User: My target is acylphosphatase, a small enzyme that hydrolyses acyl phosphates, and my binder is an antibody Fv.

Target: MYAIISGRVQGVFFRVNTKNKAYELGLTGWVKNRWDGKVEVACEGAKEKIDKMLEWLKKGPKYAKVTNVEHYFDVKEEGFQDFEIVF

Starting Fv: VH: QVQLQQSGPRLVRPSQTLSLTCAISGDSINKEMKFWSWIRQSPSRGLEWLGRTDYDKEWFDDYAVSVKSRITVNPDTSRNQFTLQLNSVTPEDTALYYCARTNDQLSLSASVFDYWGQGTLVTVSS VL: QSALTQPASVSGSPGQSITISCTGTSSDIGYNDYVSWYQQHPDKAPKVLLYEVSKRPSGVSSRFSGSKSGNTASLTISGLQAEDQADYHCSSVNSAGKDVFGGGTKLTVL

This is the structural model for those sequences.
């Protein structure tokens, strides 16, 4: 899955919480802050676990204000070995 | 060990600005996954969260709706402290004021205020 | 008026179990599981007892337990002891990302 998260999503530890959620769910991939204030996420794993990640991203950390989650399920599989915060 | 040490005047006159300082030792104000809050307590209202600041590549703040028009929380990285400024005070702002830290990496809820200052009783009176 | 409703006082005898309720709305207690409980002894700052409804920080006795149903959270203290005599505060994070507290409950150990 590839997702773009909009709202007040930087400065609330969105990336660290996404990484921790990915470890909880057994997902691999990455998360990063965009220049335009959005957050990008790529994750790979079981479909059920990806769906749970998507539902979490719609809420985010408790102090985040998520206004939109643009997402795509049919993305090229890269074979990620871990989940990383990238810059 | 983390300690939060409060300072500031205990008597403020109506219409003036209430100003309190919270000095941090054993931690850094600009560290990830930390929120720095002001909370007050009165017999009539109990505990009331006022506002917080946090650092994620830049400073962010958030305030309770009830005080949003009058409050500022200012971080100071050079002194490793943060301040409360509450403008235009009335006797209803008389309370015991606390600063507090949130340090929960899996939850950014204020549900875990793990370190508190010693408290400062501020009286707003003529 | 506090955002969350707690009984003003409760009492119990040593060895008994007591429960303190914290009632909010679908916009706070009912919105998420970011519910915490704090113990406060006289002239001291609050100390966290529970977070995320039922989780205990290291060093908190298993006599303290928590639950939530709908818009009501509950703190249960089993095996009541004299040192449990204190004020107890619930907290939540509402749907706007604001911290809110209950009015507090004074526990008296008889």
């Amino acid at each position: 899955m590839y997702a773009i998260i909009s709202g007040r999503v930087q400065g609330v530890f969105f990336r660290v919480n996404t990484k921790n959620k990915a470890y909880e769910l057994g997902l691999t991939g990455w998360v990063k802050n965009r220049w335009d204030g959005k957050v990008e996420v790529a994750c790979e794993g079981a479909k059920e676990k990806i769906d749970k990640m998507l539902e979490w991203l719609k809420k985010g950390p408790k102090y985040a204000k998520v206004t939109n989650v643009e997402h795509y399920f049919d993305v090229k599989e890269e074979g990620f070995q871990d989940f990383e915060i990238v810059f | 060990q983390v300690q939060l040490q409060q300072s500031g005047p205990r008597l403020v006159r109506p219409s003036q600005t209430l100003s309190l300082t919270c000095a941090i030792s054993g931690d850094s104000i600009n560290k990830e996954m930390k929120f720095w809050s002001w909370i007050r307590q009165s017999p009539s209202r109990g505990l009331e969260w006022l506002g917080r600041t946090d650092y994620d590549k830049e400073w962010f703040d958030d305030y309770a709706v009830s005080v949003k028009s009058r409050i500022t929380v200012n971080p100071d990285t050079s002194r490793n402290q943060f301040t409360l400024q509450l403008n235009s005070v009335t006797p209803e702002d008389t309370a015991l004021y606390y600063c507090a830290r949130t340090n929960d990496q899996l939850s950014l809820s204020a549900s875990v205020f793990d370190y508190w200052g010693q408290g400062t009783l501020v009286t707003v009176s003529s | 008026q506090s955002a969350l409703t707690q009984p003003a006082s409760v009492s119990g005898s040593p060895g008994q179990s007591i429960t303190i309720s914290c009632t909010g709305t679908s916009s706070d207690i009912g919105y998420n599981d970011y519910v915490s409980w704090y113990q406060q002894h006289p002239d001291k700052a609050p100390k966290v007892l529970l977070y995320e409804v039922s989780k205990r920080p290291s060093g908190v006795s298993s006599r303290f337990s928590g639950s939530k149903s709908g818009n009501t959270a509950s703190l249960t203290i089993s095996g009541l002891q004299a040192e449990d005599q204190a004020d107890y505060h619930c907290s939540s994070v509402n749907s706007a990302g604001k911290d809110v507290f209950g009015g507090g409950t004074k526990l008296t150990v008889l």

What is the site like?

Advisor: It spans the loop residues R8, Q10 to F13, G60 to Y63, K65 and F87, and the helical residues F14 to N17, N20 and K59. All structures and changes in binding here are computed, not measured. Target residues carry no prefix, while H: and L: mark the binder's heavy and light chains, each numbered sequentially. Each round alters the parent, the best design so far.

User: Does L:A96D/L:D99I, in CDR-L3, make the Fv a weaker binder?

Advisor: Yes, it is predicted to be weaker. The swaps add a carboxylate at one position and replace another with a hydrophobic branch. Neither design can be placed reliably on the target, so contacts offer no explanation.

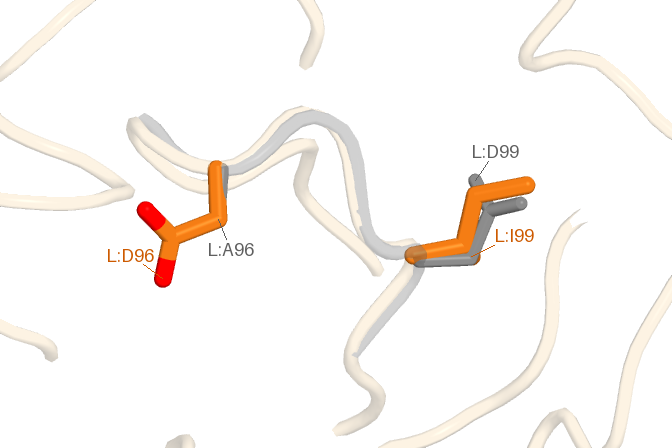
L:A96D/L:D99I, with the parent laid onto the variant's pose, old side chains gray and new ones orange; target residues, blue in close-ups, are too distant to appear. Only one of the repeated predictions is pictured each time, with dashes for its possible hydrogen bonds; a bond that most other predictions lack is treated as absent in the text.

User: How should L:Y34F, in CDR-L1, rank against the parent?

Advisor: Below it in predicted binding. The ring stays and its hydroxyl goes, but without a dependable pose for either design, no partner for that hydroxyl can be named.

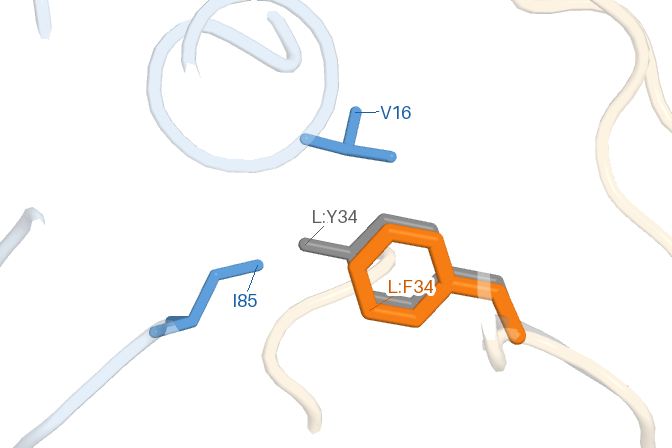
L:Y34F with target V16 and I85, the parent laid onto the variant's pose.

User: Is binding worse or better with H:K34M/H:D56Q?

Advisor: Worse, by prediction. Charged side chains in CDR-H1 and CDR-H2 become neutral. The docking remains uncertain, and neither swap can be blamed alone.

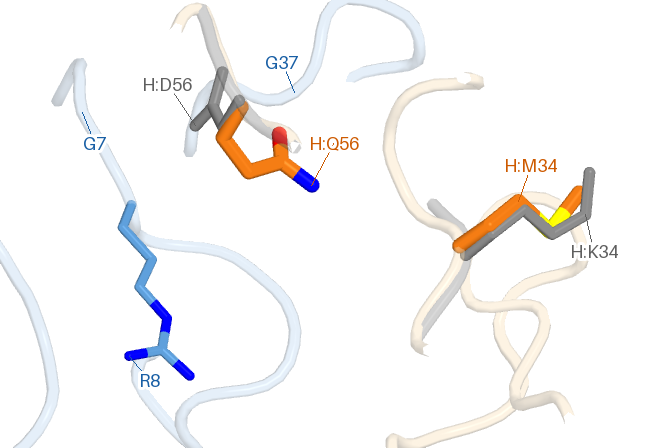
H:K34M/H:D56Q with target G7, R8 and G37, the parent laid onto the variant's pose.

User: Would adopting H:T102D, in CDR-H3, improve our hit?

Advisor: Yes, it is a predicted improvement and becomes the parent. With threonine there is no reliable pose. With aspartate one emerges, in which H:D102 forms a salt bridge with K62 and both hydrogen-bonds to and rests against Y63. A carboxylate can serve the lysine and the tyrosine together, which probably anchors this loop.

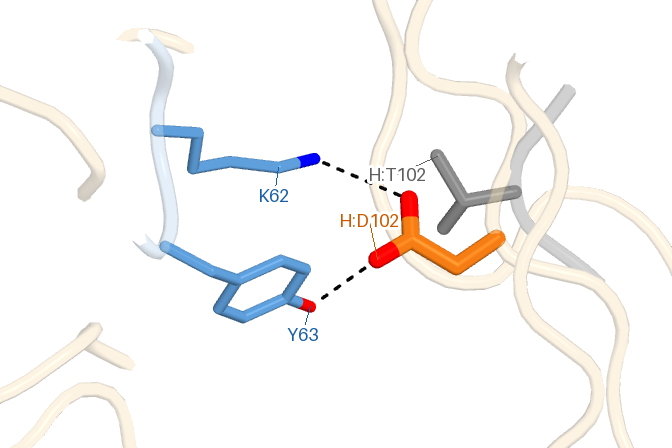
H:T102D with target K62 and Y63.

User: Does H:F35D, in CDR-H1, improve recognition?

Advisor: No, predicted recognition worsens sharply. The parent's phenylalanine nestles against V12, F13 and Y63, whereas the variant has no settled pose. A short, charged side chain is probably a poor match for that hydrophobic patch.

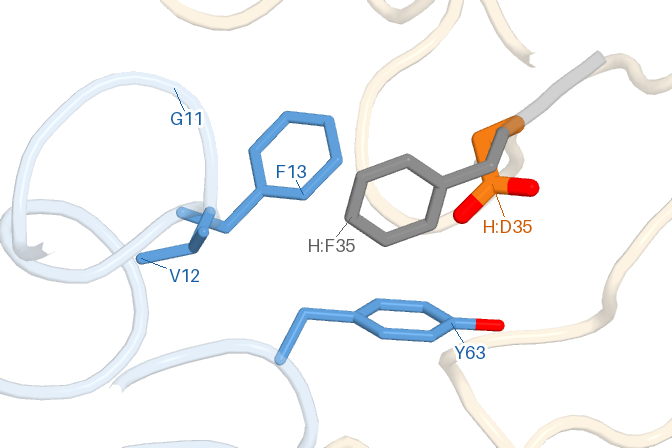
H:F35D on the parent's pose, with target G11, V12, F13 and Y63.

User: Does H:R52M, in CDR-H2, retain, exceed or fall short of the parent's binding?

Advisor: It falls far short in the predictions. The arginine lies against Y63, and with methionine the complex becomes uncertain. The flat, charged guanidinium may suit the aromatic ring in a way a thioether cannot.

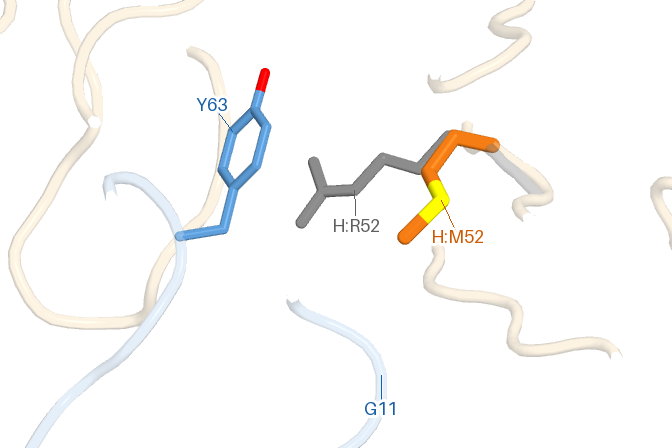
H:R52M on the parent's pose, with target G11 and Y63.

User: Does H:M33G, in CDR-H1, weaken binding?

Advisor: Yes, modelled binding is much weaker. Methionine covers F13 and V16, and the glycine variant cannot be placed with confidence. Removing the side chain probably uncovers these nonpolar residues and may also loosen the loop.

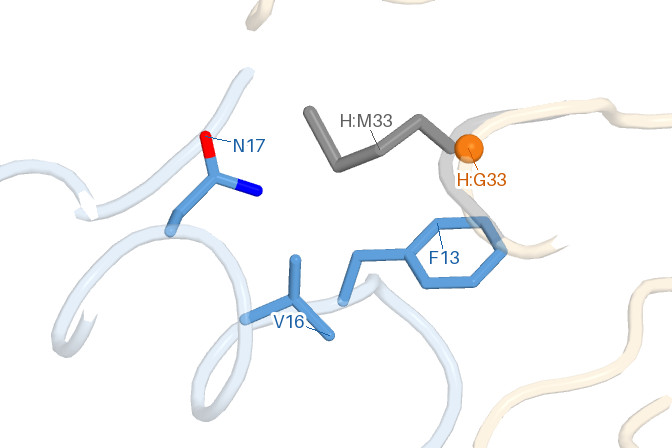
H:M33G on the parent's pose, with target F13, V16 and N17.

User: Where does L:G97I, in CDR-L3, rank?

Advisor: Far below the parent in computed binding. Glycine only grazes R8 and Y63, yet isoleucine leaves no trustworthy pose. There may be no room for a branched side chain, or the loop may need glycine's backbone freedom.

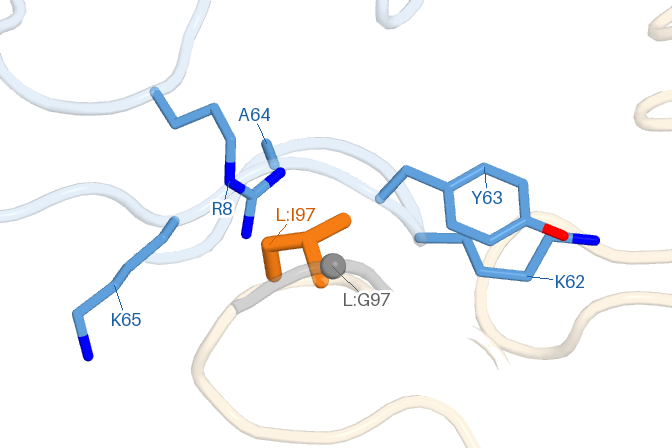
L:G97I on the parent's pose, with target R8 and K62 to K65.

User: Is binding worse or better with H:F35V?

Advisor: It is predicted to be much worse. The ring that meets V12, F13 and Y63 is gone, and the pose is unresolved. Since valine fails as aspartate does, being hydrophobic seems insufficient, and phenylalanine's reach and flat face probably matter.

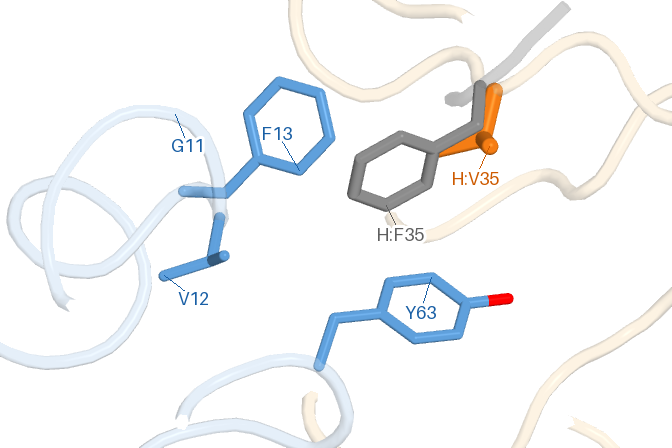
H:F35V with target G11, V12, F13 and Y63.

User: Would moving to H:S111R, in CDR-H3, improve our hit?

Advisor: No, it is a large predicted setback. Serine sits just within reach of K62, while the arginine variant has no clear docking. Added bulk and a positive charge beside that lysine are both plausible causes.

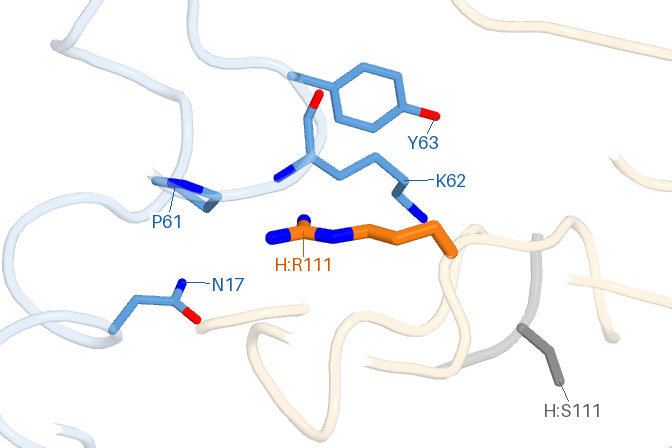
H:S111R on the parent's pose, with target N17, P61, K62 and Y63.

User: Does H:M33G/H:F35Y give better recognition?

Advisor: No, modelled recognition is far worse. The parent's two side chains together cover V12, F13, V16 and Y63, and the variant lacks a reliable pose. H:M33G is already very damaging alone, so the tyrosine's own effect is unknown.

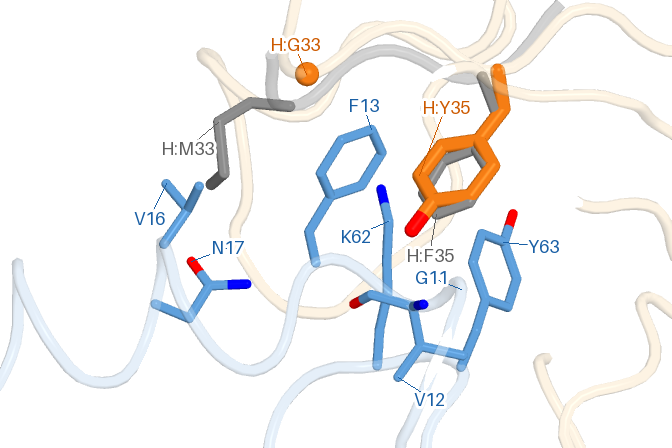
H:M33G/H:F35Y with target residues including V12, F13, V16 and Y63.

User: Does H:K57D, in CDR-H2, match, exceed or fall short of the parent?

Advisor: It exceeds the parent in predicted binding and is carried forward with H:T102D. The lysine leans on F87, and aspartate keeps that contact while adding a salt bridge with R15. Neighbouring H:D56 also gains contact with G11 and a hydrogen bond to the F13 backbone. Reversing the charge probably lets the loop settle beside the target's arginine.

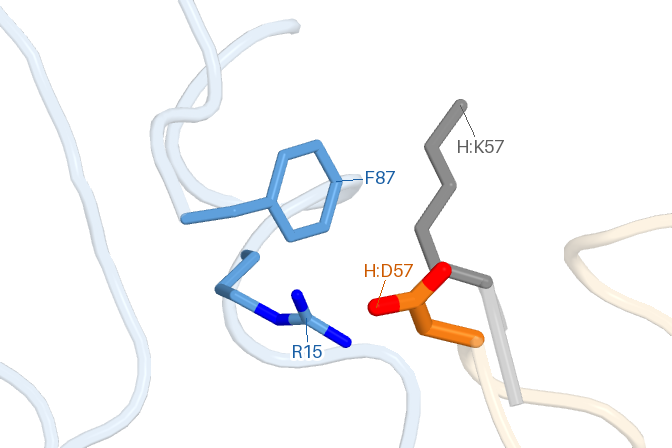
H:K57D with target R15 and F87.

User: Does H:D104A, in CDR-H3, make a weaker binder?

Advisor: Yes, weaker binding is expected. Aspartate brushes V12, F13, N17 and K62, and alanine brushes only K62. H:S107 and H:L108 gain backbone hydrogen bonds to K62, but H:D102 loses its packing against Y63, as does L:V93 against K62. With the contacts so mixed, the loss of negative charge near K62 is only a possible cause.

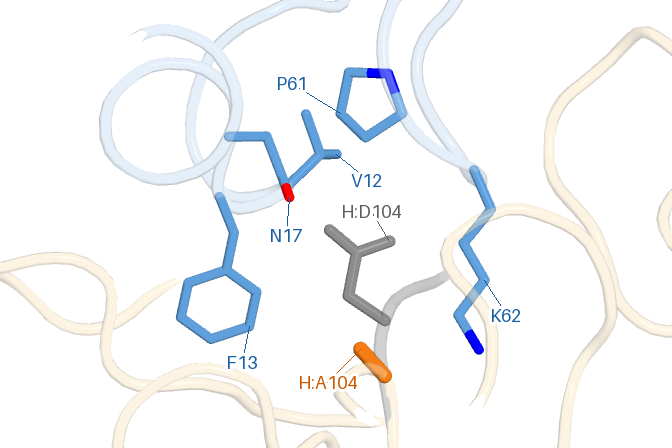
H:D104A with target V12, F13, N17, P61 and K62.

User: How does H:Y55M, in CDR-H2, rank against the parent?

Advisor: Far below it, by prediction. Tyrosine makes only glancing contact with F13, yet methionine leaves the pose in doubt. So small a contact does not explain the drop, though the ring might support the loop's shape.

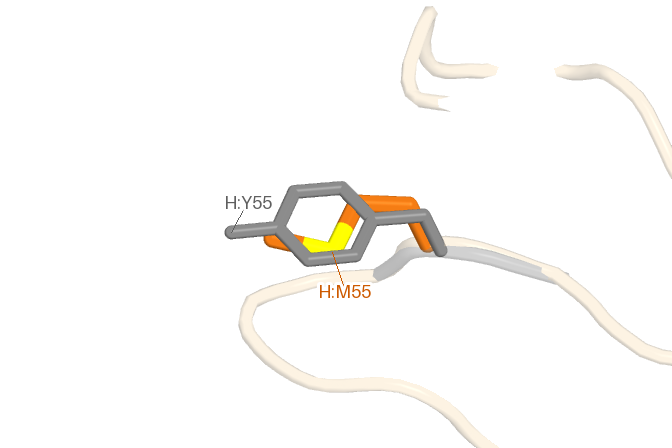
H:Y55M, with no target residue near enough to draw.

User: Is binding worse or better with L:Y34Q/L:A96D?

Advisor: Neither. Predicted binding is about the same, so the parent stays. Tyrosine presses against K62, which glutamine hardly reaches, and L:D96 trades alanine's backbone hydrogen bond to R8 for a salt bridge with K65. Elsewhere, CDR-H3 gains polar contacts with K62, while H:M33 loses packing against F13 and N17, and L:V93 against K62. The gains and losses may cancel.

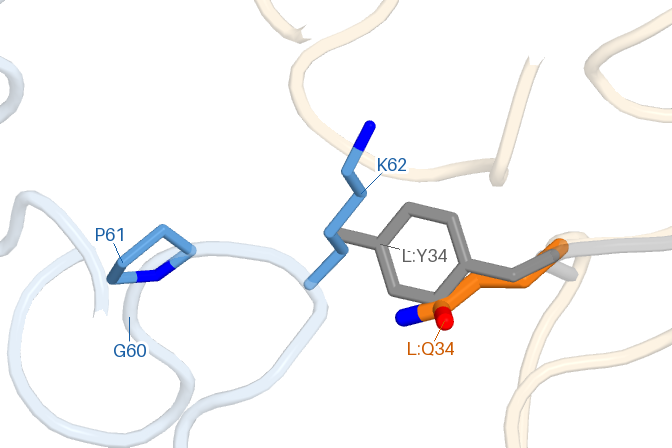
L:Y34Q with target G60, P61 and K62.

User: Would replacing the parent with H:K34I/L:A96N improve our hit?

Advisor: Yes, predicted binding improves, and both swaps join the parent. H:I34 skims F13 just as the lysine does. L:N96 keeps the backbone hydrogen bond to R8 and adds a hydrogen bond to K65, a role that suits an amide. H:D104 also gains a salt bridge with K62, while L:V93 loses its packing there. Neither swap is tested alone, so the credit belongs to the pair.

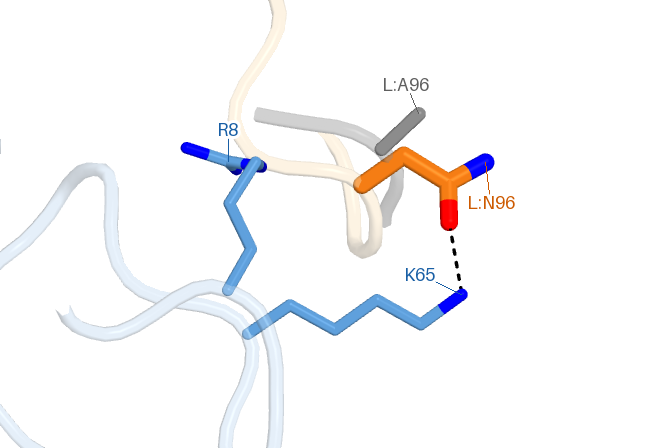
L:A96N with target R8 and K65.

User: Does H:V112G, in CDR-H3, improve recognition?

Advisor: No, computed recognition is essentially unaffected, and the parent stays. Valine has only marginal contact with K62, and glycine has no consistent target contact, while L:V93 settles back against K62. This valine seems to contribute little.

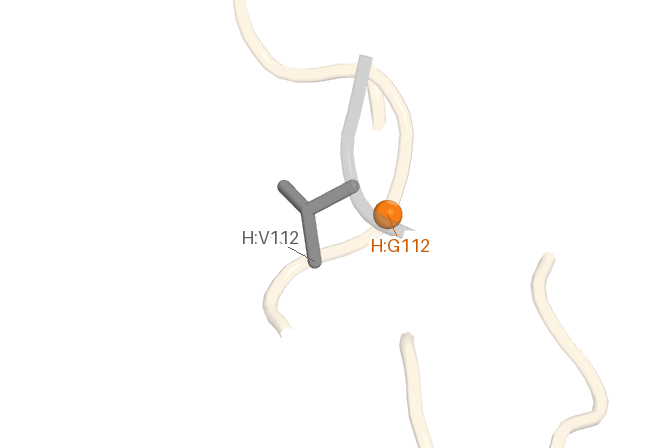
H:V112G, with no target residue near enough to draw.

User: Which design is best overall?

Advisor: The one carrying H:K34I/H:K57D/H:T102D/L:A96N. It is predicted to bind far better than the start, with a confidently modelled interface.

Its sequence: VH: QVQLQQSGPRLVRPSQTLSLTCAISGDSINKEMIFWSWIRQSPSRGLEWLGRTDYDDEWFDDYAVSVKSRITVNPDTSRNQFTLQLNSVTPEDTALYYCARDNDQLSLSASVFDYWGQGTLVTVSS VL: QSALTQPASVSGSPGQSITISCTGTSSDIGYNDYVSWYQQHPDKAPKVLLYEVSKRPSGVSSRFSGSKSGNTASLTISGLQAEDQADYHCSSVNSNGKDVFGGGTKLTVL

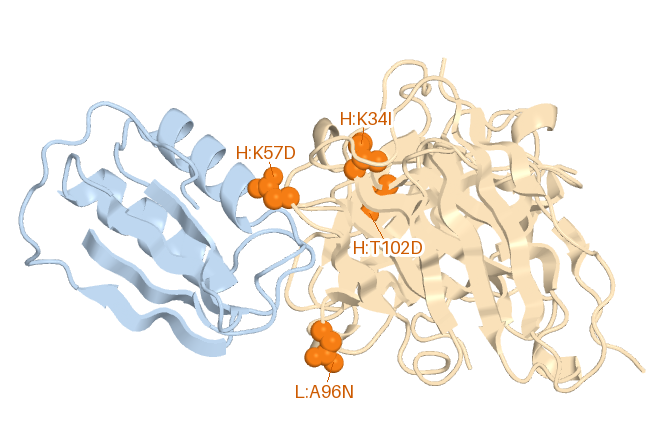
The whole final complex, with the target pale blue, the binder pale orange and side chains that differ from the start as orange spheres.

User: What does this target want from a binder?

Advisor: The predictions favor carboxylates facing its basic residues: H:D102 and H:D104 at K62, and H:D56 and H:D57 at R15. Framework H:D62 also pairs with R8, though it is never varied. They favor a polar L:N96 reaching K65 as well, at least alongside H:I34.

For the patch formed by V12, F13, V16 and Y63, they favor large side chains: the aromatic ring of H:F35, the long nonpolar H:M33, and H:R52 against Y63. They also favor keeping H:Y55, despite its light contact.

They argue against shrinking H:M33 or H:F35, putting methionine in place of H:R52 or H:Y55, and removing the carboxylate of H:D104. L:G97 and H:S111 appear best left small, without a branched side chain at the first or a bulky positive one at the second.